Target, a DUF465 domain-containing protein from Bradyrhizobium (possibly a single domain of it): MSSKIEQTASEIADIRLLVQRLRRVEAWRRKRFERAIQELDREKTVLDRSKVIRIAQLYTAVSVRRKAIEAGVVKP

Starting antibody Fv: VH: EVQLQQSGAELVKPGASVKLSCKASGYTFTDYRMHWVKQRPGRGLEWIGRIYPGDGYTKYNEKFKSKATLTVDKPSSTAYMQLSSLTSEDSAVYYCARFNLPYLFAIDYWGQGTTLTVSS VL: QAVVTQESALTTSPGETVTLTCRSSTGAVLEGYLANWVQEKPDHLFTGLIGGTSDRVPGVPARFSGSLIGNKAALTITGAQTEDEAIYFCALFYSSTWVFGGGTKLTVL

Predicted starting complex, target first:
């Protein structure tokens, strides 16, 4: 049967802490992404499209990783 | 509960102007951008522009810059779109739609549409 | 000006998984394009489904998901239902402006 079912209490606690840390990083990157889009929408000259794309990709990467760990698809 | 109630159908003559309205309820009107979209049969959707009710800041699709003017009335939570120098090409259904920038990047709620018919 | 291209029509059956795509004439669709998916049902009833590529609007059924696949934005309906028969539009964000695709008519038989 799946090895995820047989995980120890210590391993479960470690996964929970990792998810908690990833959620904090995810939240911070989401807010940066929201601000970047607001600045681009206001046509500010300092922020360009390539920077916004990188900000979006950083958020997406942590969000995808956090979701995969919560679903048991990827080991920490 | 978010609702966008648009004004009733309009039948107008070429060369006239019309002002369409979109009354918002169920959320803080000044926190969200309002978009306007044109739909003609068989031609899909065209983005006209958007306005931020908090300060009146607007952005238009270049195609509609000389056609449409977007405004808001904050006390009544109502967005307006004025269309000028009407021609038969302006006959369409027009929608207002809320863009949820603060929390989603989604055009999440839509009005029911206003049918404009320009006919001599 | 950018052109956003979608399949004109797709047919599926109840319980099937179907994927609709959204291509930009400018190249690969990236996360910063904020891909949106909107559903139109027959009485001009428009409902936002997805924004920011993959953010589901609250109240939208979990069978709807958004992603980037290859160079395109994608809407996937996992286990299509008869009430999902509709026209689906995507919209992409270009530096402060939006462009809608031509829409995909989804038939569920």
């Amino acid at each position: 049967m799946s090895s995820k079912i047989e995980q120890t209490a210590s391993e479960i606690a470690d996964i929970r802490l990792l998810v908690q840390r990833l959620r904090r990083v995810e939240a911070w990157r989401r807010k940066r992404f929201e601000r970047a889009i607001q600045e681009l929408d206001r046509e500010k000259t300092v922020l360009d499209r390539s920077k916004v794309i990188r900000i979006a990709q950083l958020y997406t990467a942590v969000s995808v990783r956090r979701k995969a760990i919560e679903a048991g698809v990827v080991k920490p | 509960e978010v609702q966008l109630q648009q004004s009733g159908a309009e039948l107008v003559k070429p060369g006239a102007s019309v002002k369409l309205s979109c009354k918002a309820s169920g959320y803080t009107f000044t926190d969200y951008r309002m978009h306007w979209v044109k739909q003609r049969p068989g031609r899909g959707l065209e983005w006209i522009g958007r306005i931020y009710p908090g300060d009146g800041y607007t952005k238009y699709n270049e195609k509609f810059k000389s056609k449409a003017t977007l405004t808001v009335d904050k006390p009544s939570s109502t967005a307006y779109m004025q269309l000028s120098s009407l021609t038969s090409e302006d006959s369409a259904v027009y929608y207002c739609a809320r863009f949820n920038l603060p929390y989603l990047f989604a055009i999440d709620y839509w009005g029911q549409g206003t049918t404009l018919t320009v006919s001599s | 000006q950018a052109v956003v291209t979608q399949e004109s029509a797709l047919t599926t059956s109840p319980g099937e998984t179907v994927t609709l795509t959204c291509r930009s004439s400018t190249g690969a669709v990236l996360e910063g394009y904020l891909a949106n998916w909107v559903q139109e049902k027959p009485d001009h009833l428009f409902t936002g489904l997805i924004g920011g590529t993959s953010d589901r609007v609250p109240g939208v059924p979990a069978r709807f998901s958004g992603s980037l696949i290859g160079n395109k934005a994608a809407l996937t309906i996992t286990g299509a239902q008869t009430e999902d028969e509709a026209i689906y539009f995507c919209a992409l964000f270009y530096s402060s402006t939006w462009v809608f695709g031509g829409g995909t008519k989804l038939t569920v038989l």

The site is mostly helical. Target F33, I37, L40 and I53 form a hydrophobic patch, bordered by charged R30, E34, D41, R42, R49 and the loop residue E43. Antibody residues are labelled VH or VL and numbered sequentially along each chain, and residues without a chain label belong to the target. All structures and binding effects are computed rather than measured, and may be mistaken.

The first variant changes E to T at position 31 of VL, where the glutamate lies against target A56, Q57 and T60. Predicted binding is weaker than for the starting design, which is kept. No reliable pose emerges, so the cause is uncertain, although the shorter threonine may cover less of this surface.

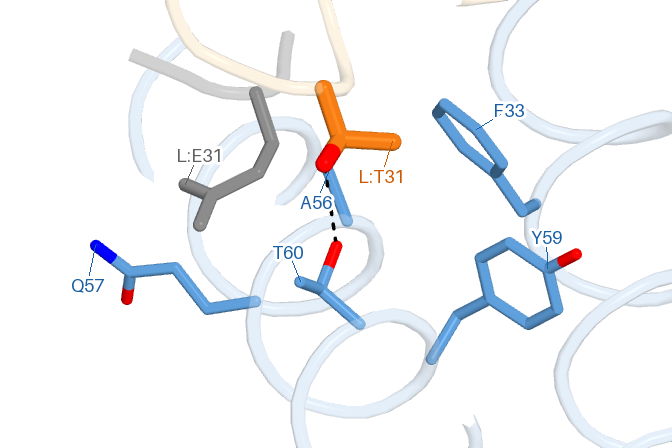
E to T at VL position 31 near target A56, Q57 and T60, with the old side chain gray, the new one orange and target residues blue. Dashes in these pictures mark polar contacts in a single prediction; only those that persist from model to model count as bonds in the text.

The next variant combines three VL substitutions: E to T at position 31 again, G to F at position 32 and S to P at position 95. The glycine only grazes target A56, and the serine hydrogen-bonds to R49. The calculation favors this combination, which becomes the best design so far. VL F32 packs against target I37, L40, R49, V52 and I53, while VL P95 rests on L40. VL T31 meets F33 and hydrogen-bonds to T60. Hydrogen bonds to R49 and E43 are lost, and VH K59 gains one to the D41 backbone. Better burial of the hydrophobic patch probably outweighs the losses. Since the threonine alone is disfavored, the gain seems to need one or both of its companions.

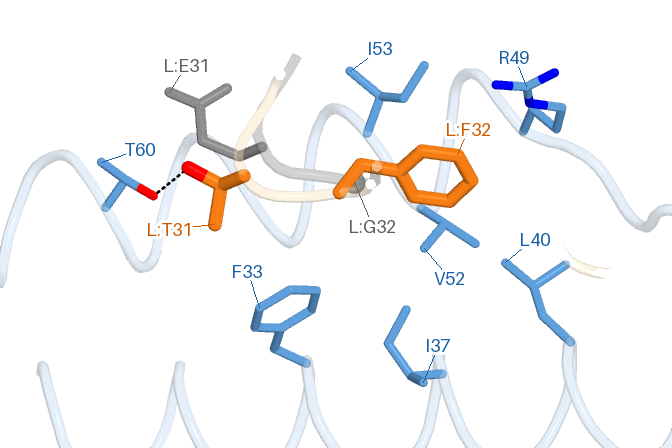
G to F at VL position 32 and E to T at VL position 31, with target F33, I37, L40, V52, I53 and T60.

On this background, R to K at position 50 and L to Y at position 101 of VH accompany L to F at position 30 of VL. VH R50 forms a salt bridge with target D41 and hydrogen-bonds to its backbone, VH L101 packs on I37 and Q38, and VL L30 brushes I53. The variant is predicted to bind much more weakly. The lysine keeps the salt bridge but not the hydrogen bond, the tyrosine trades I37 for a bond to the E34 backbone, and the phenylalanine finds no steady partner. The losses at D41 and I37 may both contribute.

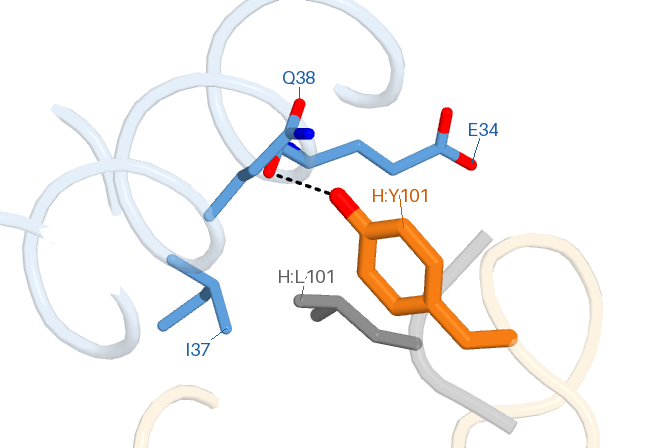
L to Y at VH position 101, with target E34, I37 and Q38.

F to L at position 105 of VH replaces a ring that spans target R30, F33, E34 and I37. This substitution is disfavored by the calculation. Leucine holds R30 and F33 but no longer reaches E34 or I37, suggesting that the breadth of the ring matters as well as its hydrophobicity.

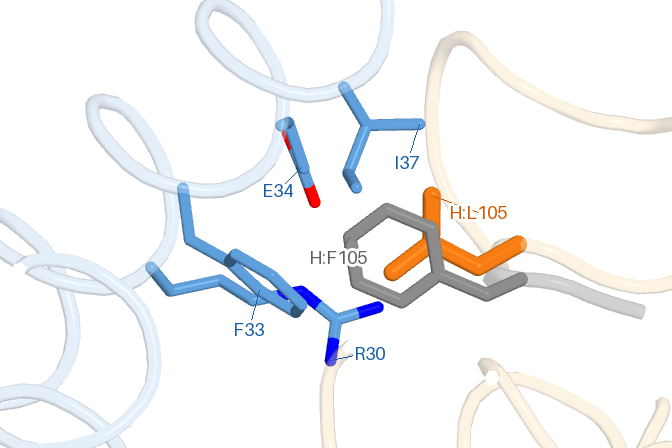
F to L at VH position 105, with target R30, F33, E34 and I37.

Another variant carries Y to R at position 57 and L to F at position 101 of VH, plus P to L at position 95 of VL. The tyrosine packs on target R42 and hydrogen-bonds to its backbone, the leucine covers I37 and Q38, and the proline touches L40. Predicted binding is far weaker, with no dependable pose. An arginine beside R42 could be repelled and the other larger side chains could crowd the interface, but these effects cannot be separated.

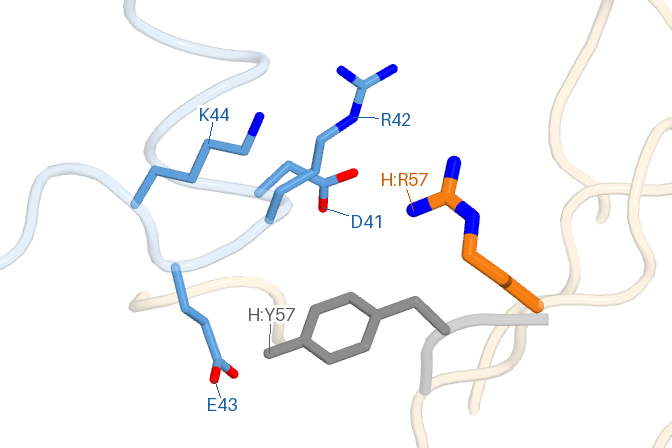
Y to R at VH position 57, with target D41, R42, E43 and K44.

F to D at position 105 of VH is then combined with L to I at positions 30 and 34 of VL. VH F105 and VL L34 both pack on target F33 and I37, whereas VL L30 is marginal. The calculation strongly disfavors the variant and cannot place it confidently. Aspartate would bring a negative charge next to E34 and the hydrophobic patch, a plausible cause, though the isoleucines may also matter.

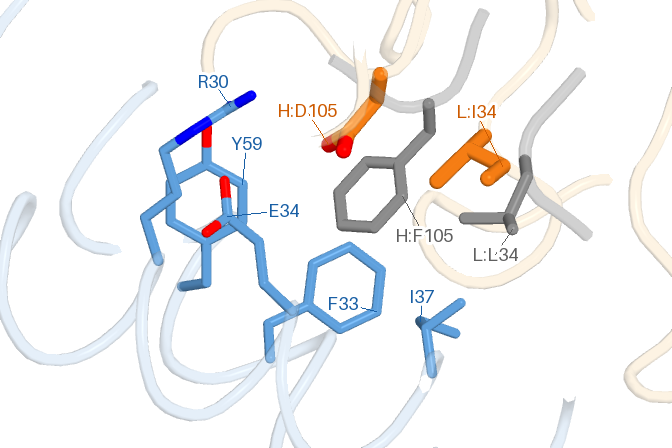
F to D at VH position 105 and L to I at VL position 34, with target R30, F33, E34 and I37.

Y to Q at position 57 of VH, on its own, removes the tyrosine that contacts the side chain and backbone of target R42. The variant is predicted to bind more tightly and becomes the best design so far. Glutamine keeps both the packing and the hydrogen bond, so the contacts do not explain the gain. A slimmer polar side chain may simply fit this charged edge more easily.

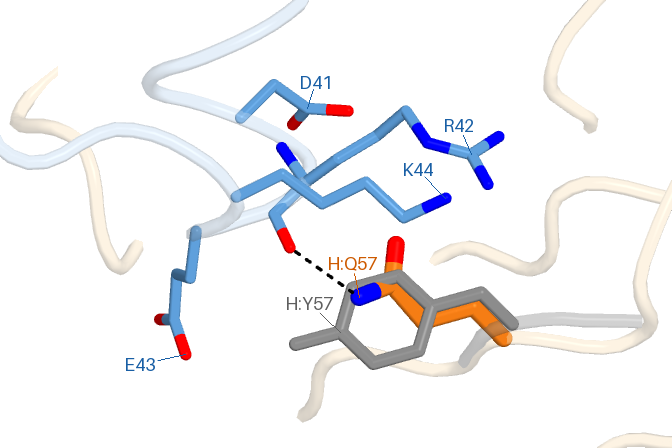
Y to Q at VH position 57, with target D41, R42, E43 and K44.

Q to W at position 57 of VH then replaces that glutamine beside target R42. Predicted binding is weaker, and the glutamine stays. Tryptophan only skims R42 and E43 and loses the backbone hydrogen bond. Packing also lapses between VH K59 and D41, VH L101 and I37, and VL T31 and A56, as though the bulky ring shifts the antibody slightly.

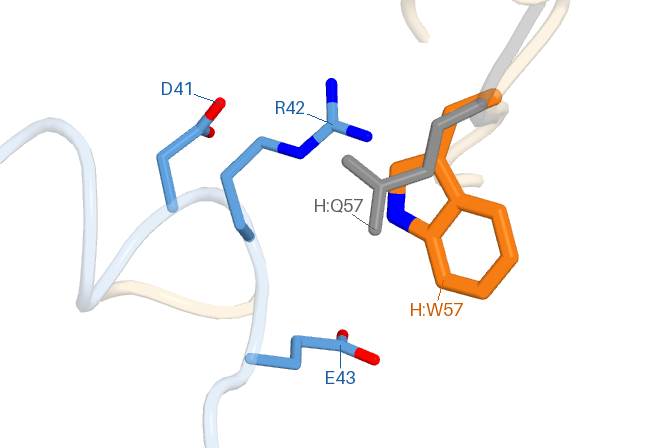
Q to W at VH position 57, with target D41, R42 and E43.

The following variant has P to K at position 102 and F to D at position 105 of VH, with Y to Q at position 33 of VL. The proline lightly touches target E34 and Q38, the phenylalanine covers R30, F33, E34 and I37, and the tyrosine grazes R49. It is predicted to bind far more weakly, and its pose is unresolved. Aspartate in place of VH F105 is again the suspect, since the other residues make little contact, but it is not tested alone.

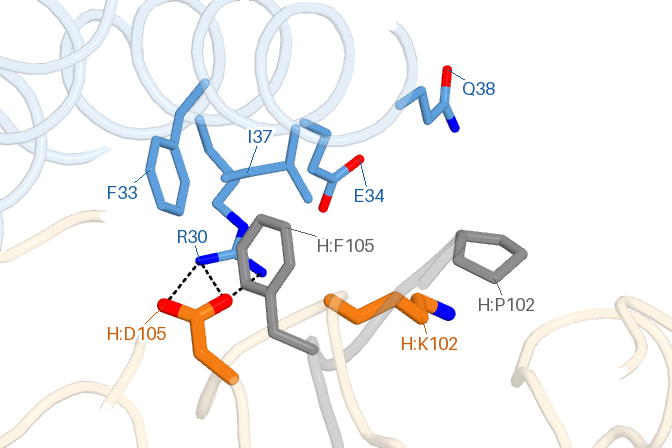
F to D at VH position 105 and P to K at VH position 102, with target R30, F33, E34, I37 and Q38.

R to Y at position 33 of VH removes an arginine that forms a salt bridge with target D41 but also lies near the like-charged R42. This substitution is strongly disfavored by the calculation. The antibody adopts a different pose, with the tyrosine against target R30, E34 and Y59 and hydrogen-bonded to the first two. The salt bridge probably helps fix the original orientation and is worth more than any repulsion from R42.

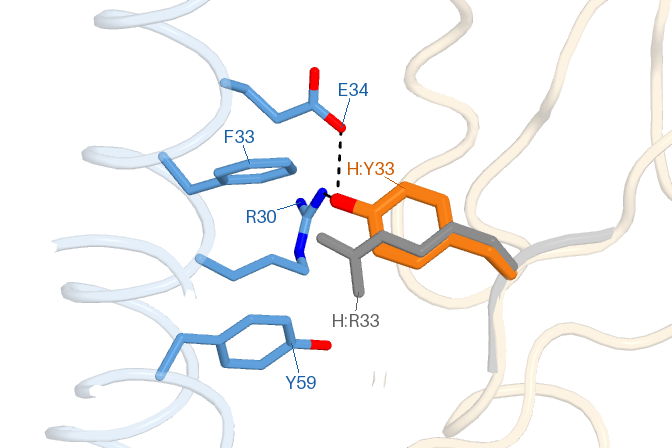
R to Y at VH position 33, with the two designs superimposed beside target R30, F33, E34 and Y59.

K to A at position 59 of VH comes with F to K at position 32 and D to F at position 55 of VL. The lysine binds target D41 and forms a salt bridge with E43, the phenylalanine sits on the hydrophobic patch, and the aspartate pairs with R30. Predicted binding is much weaker, and no convincing pose is found. Removing those charge pairs or placing lysine on the patch near R49 could each be responsible.

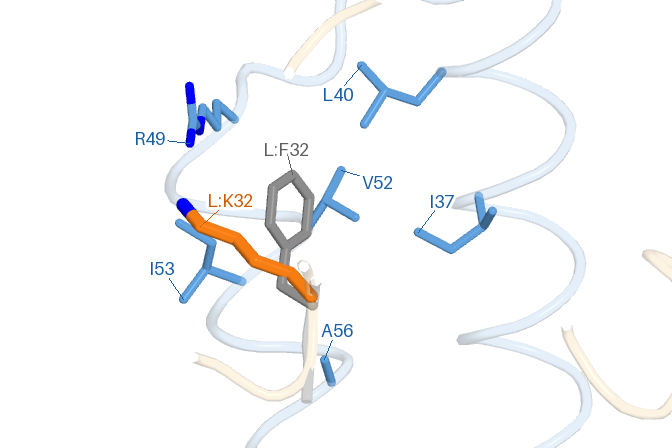
F to K at VL position 32, overlaid on the earlier pose with target I37, L40, R49, V52 and I53.

F to E at position 105 of VH is a single substitution of the ring lying across target R30, F33, E34 and I37. The variant is predicted to bind much more weakly and has no well-defined pose. Any attraction to R30 apparently cannot repay the lost packing and the like charge of E34, in line with both aspartate variants.

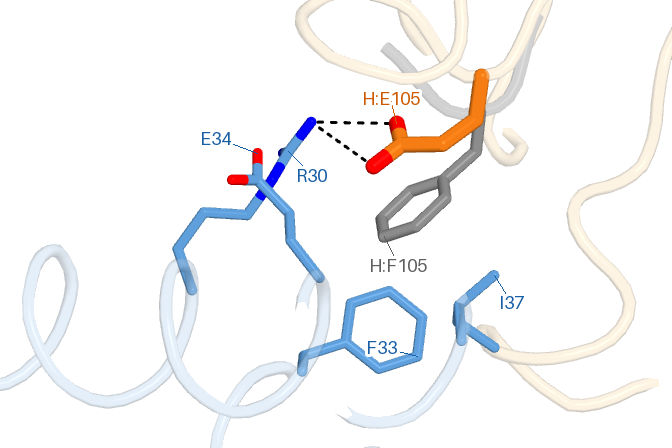
F to E at VH position 105, with target R30, F33, E34 and I37.

Leucine next enters at three sites: R to L at position 50 of VH, and F to L at position 32 and D to L at position 55 of VL. The old residues engage target D41, the hydrophobic patch and R30, respectively. The calculation disfavors this by a wide margin and yields no trustworthy pose. Leucine cannot form salt bridges and offers less surface than phenylalanine, so any of the three may contribute.

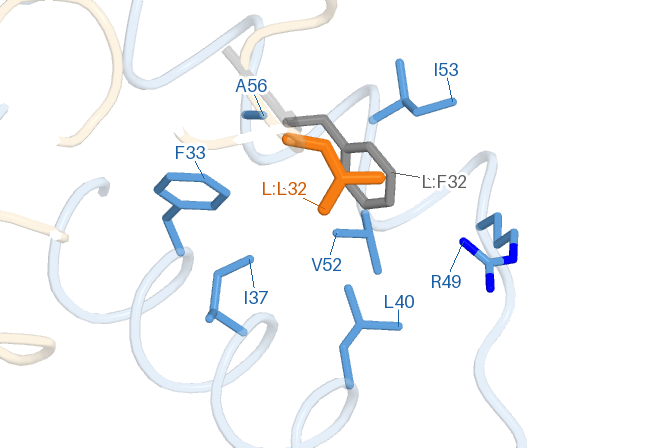
F to L at VL position 32, with target I37, L40, R49, V52 and I53.

L to M at position 101 of VH alters the side chain resting on target I37 and Q38. Predicted binding is weaker. Methionine retains that packing and extends to D41, while VL T31 loses A56. The contacts give no clear explanation, though branched leucine may fit more snugly than flexible methionine.

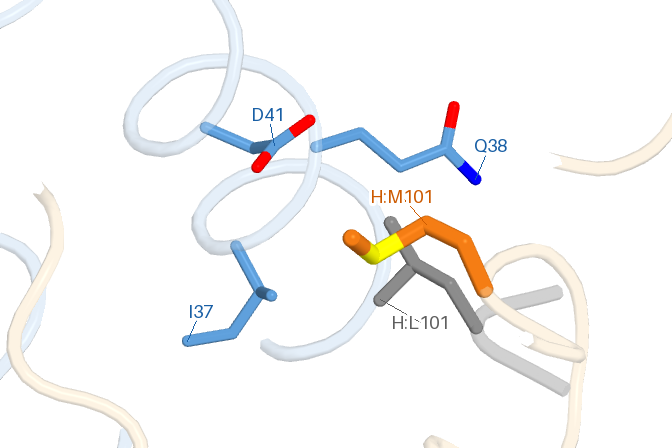
L to M at VH position 101, with target I37, Q38 and D41.

D to S at position 31 and P to N at position 102 of VH are paired with F to W at position 93 of VL. The aspartate has no steady target contact, the proline grazes target E34 and Q38, and the phenylalanine only skims I37, L40 and D41. This variant is favored by the calculation, and all three substitutions are kept. VL W93 packs on I37, L40 and D41, and the backbone of VH N102 hydrogen-bonds to Q38. VH S31 stays out of steady contact, and VH K59 loses its packing on D41. The larger ring and the backbone NH that proline lacks are both plausible sources of the gain, but neither is isolated.

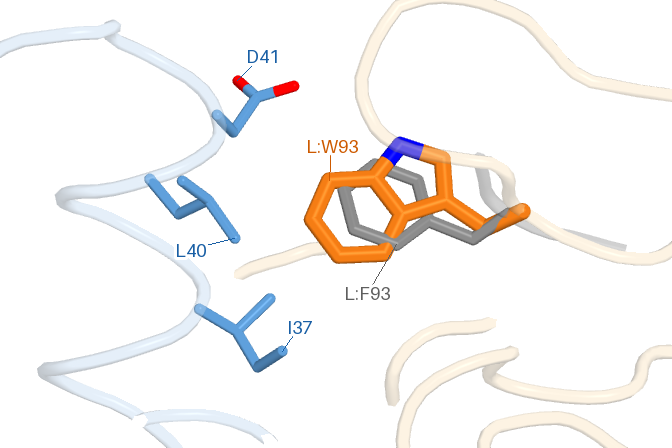
F to W at VL position 93, with target I37, L40 and D41.

The best design overall therefore carries the new residues VH S31, Q57 and N102 and VL T31, F32, W93 and P95. Its predicted binding is far stronger than that of the starting design, with moderate confidence in the modelled interface.

Final sequence: VH: EVQLQQSGAELVKPGASVKLSCKASGYTFTSYRMHWVKQRPGRGLEWIGRIYPGDGQTKYNEKFKSKATLTVDKPSSTAYMQLSSLTSEDSAVYYCARFNLNYLFAIDYWGQGTTLTVSS VL: QAVVTQESALTTSPGETVTLTCRSSTGAVLTFYLANWVQEKPDHLFTGLIGGTSDRVPGVPARFSGSLIGNKAALTITGAQTEDEAIYFCALWYPSTWVFGGGTKLTVL

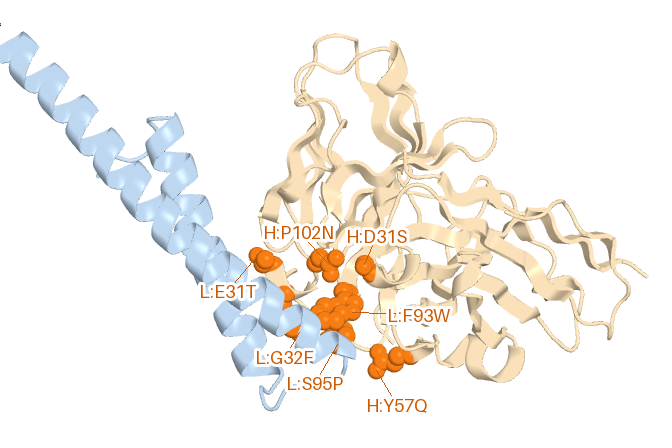
The final complex, with the target pale blue, the antibody pale orange and side chains that differ from the start as orange spheres.

For this target, the predictions favor broad aromatic side chains over the hydrophobic patch: VH F105 on F33 and I37, VL F32 on I37, L40, V52 and I53, and VL W93 on I37 and L40. Leucines at VH 101 and VL 34 complete the packing. Around the patch they favor complementary charges, with VH R33 and R50 at D41, VH K59 at E43 and VL D55 at R30, along with glutamine at VH 57 beside R42. Single substitutions support VH R33, Q57, L101 and F105, while the other preferences rest on combined changes. The calculations argue against a smaller or acidic residue at VH 105, a bulky ring at VH 57, methionine at VH 101, and giving up the salt bridges to D41.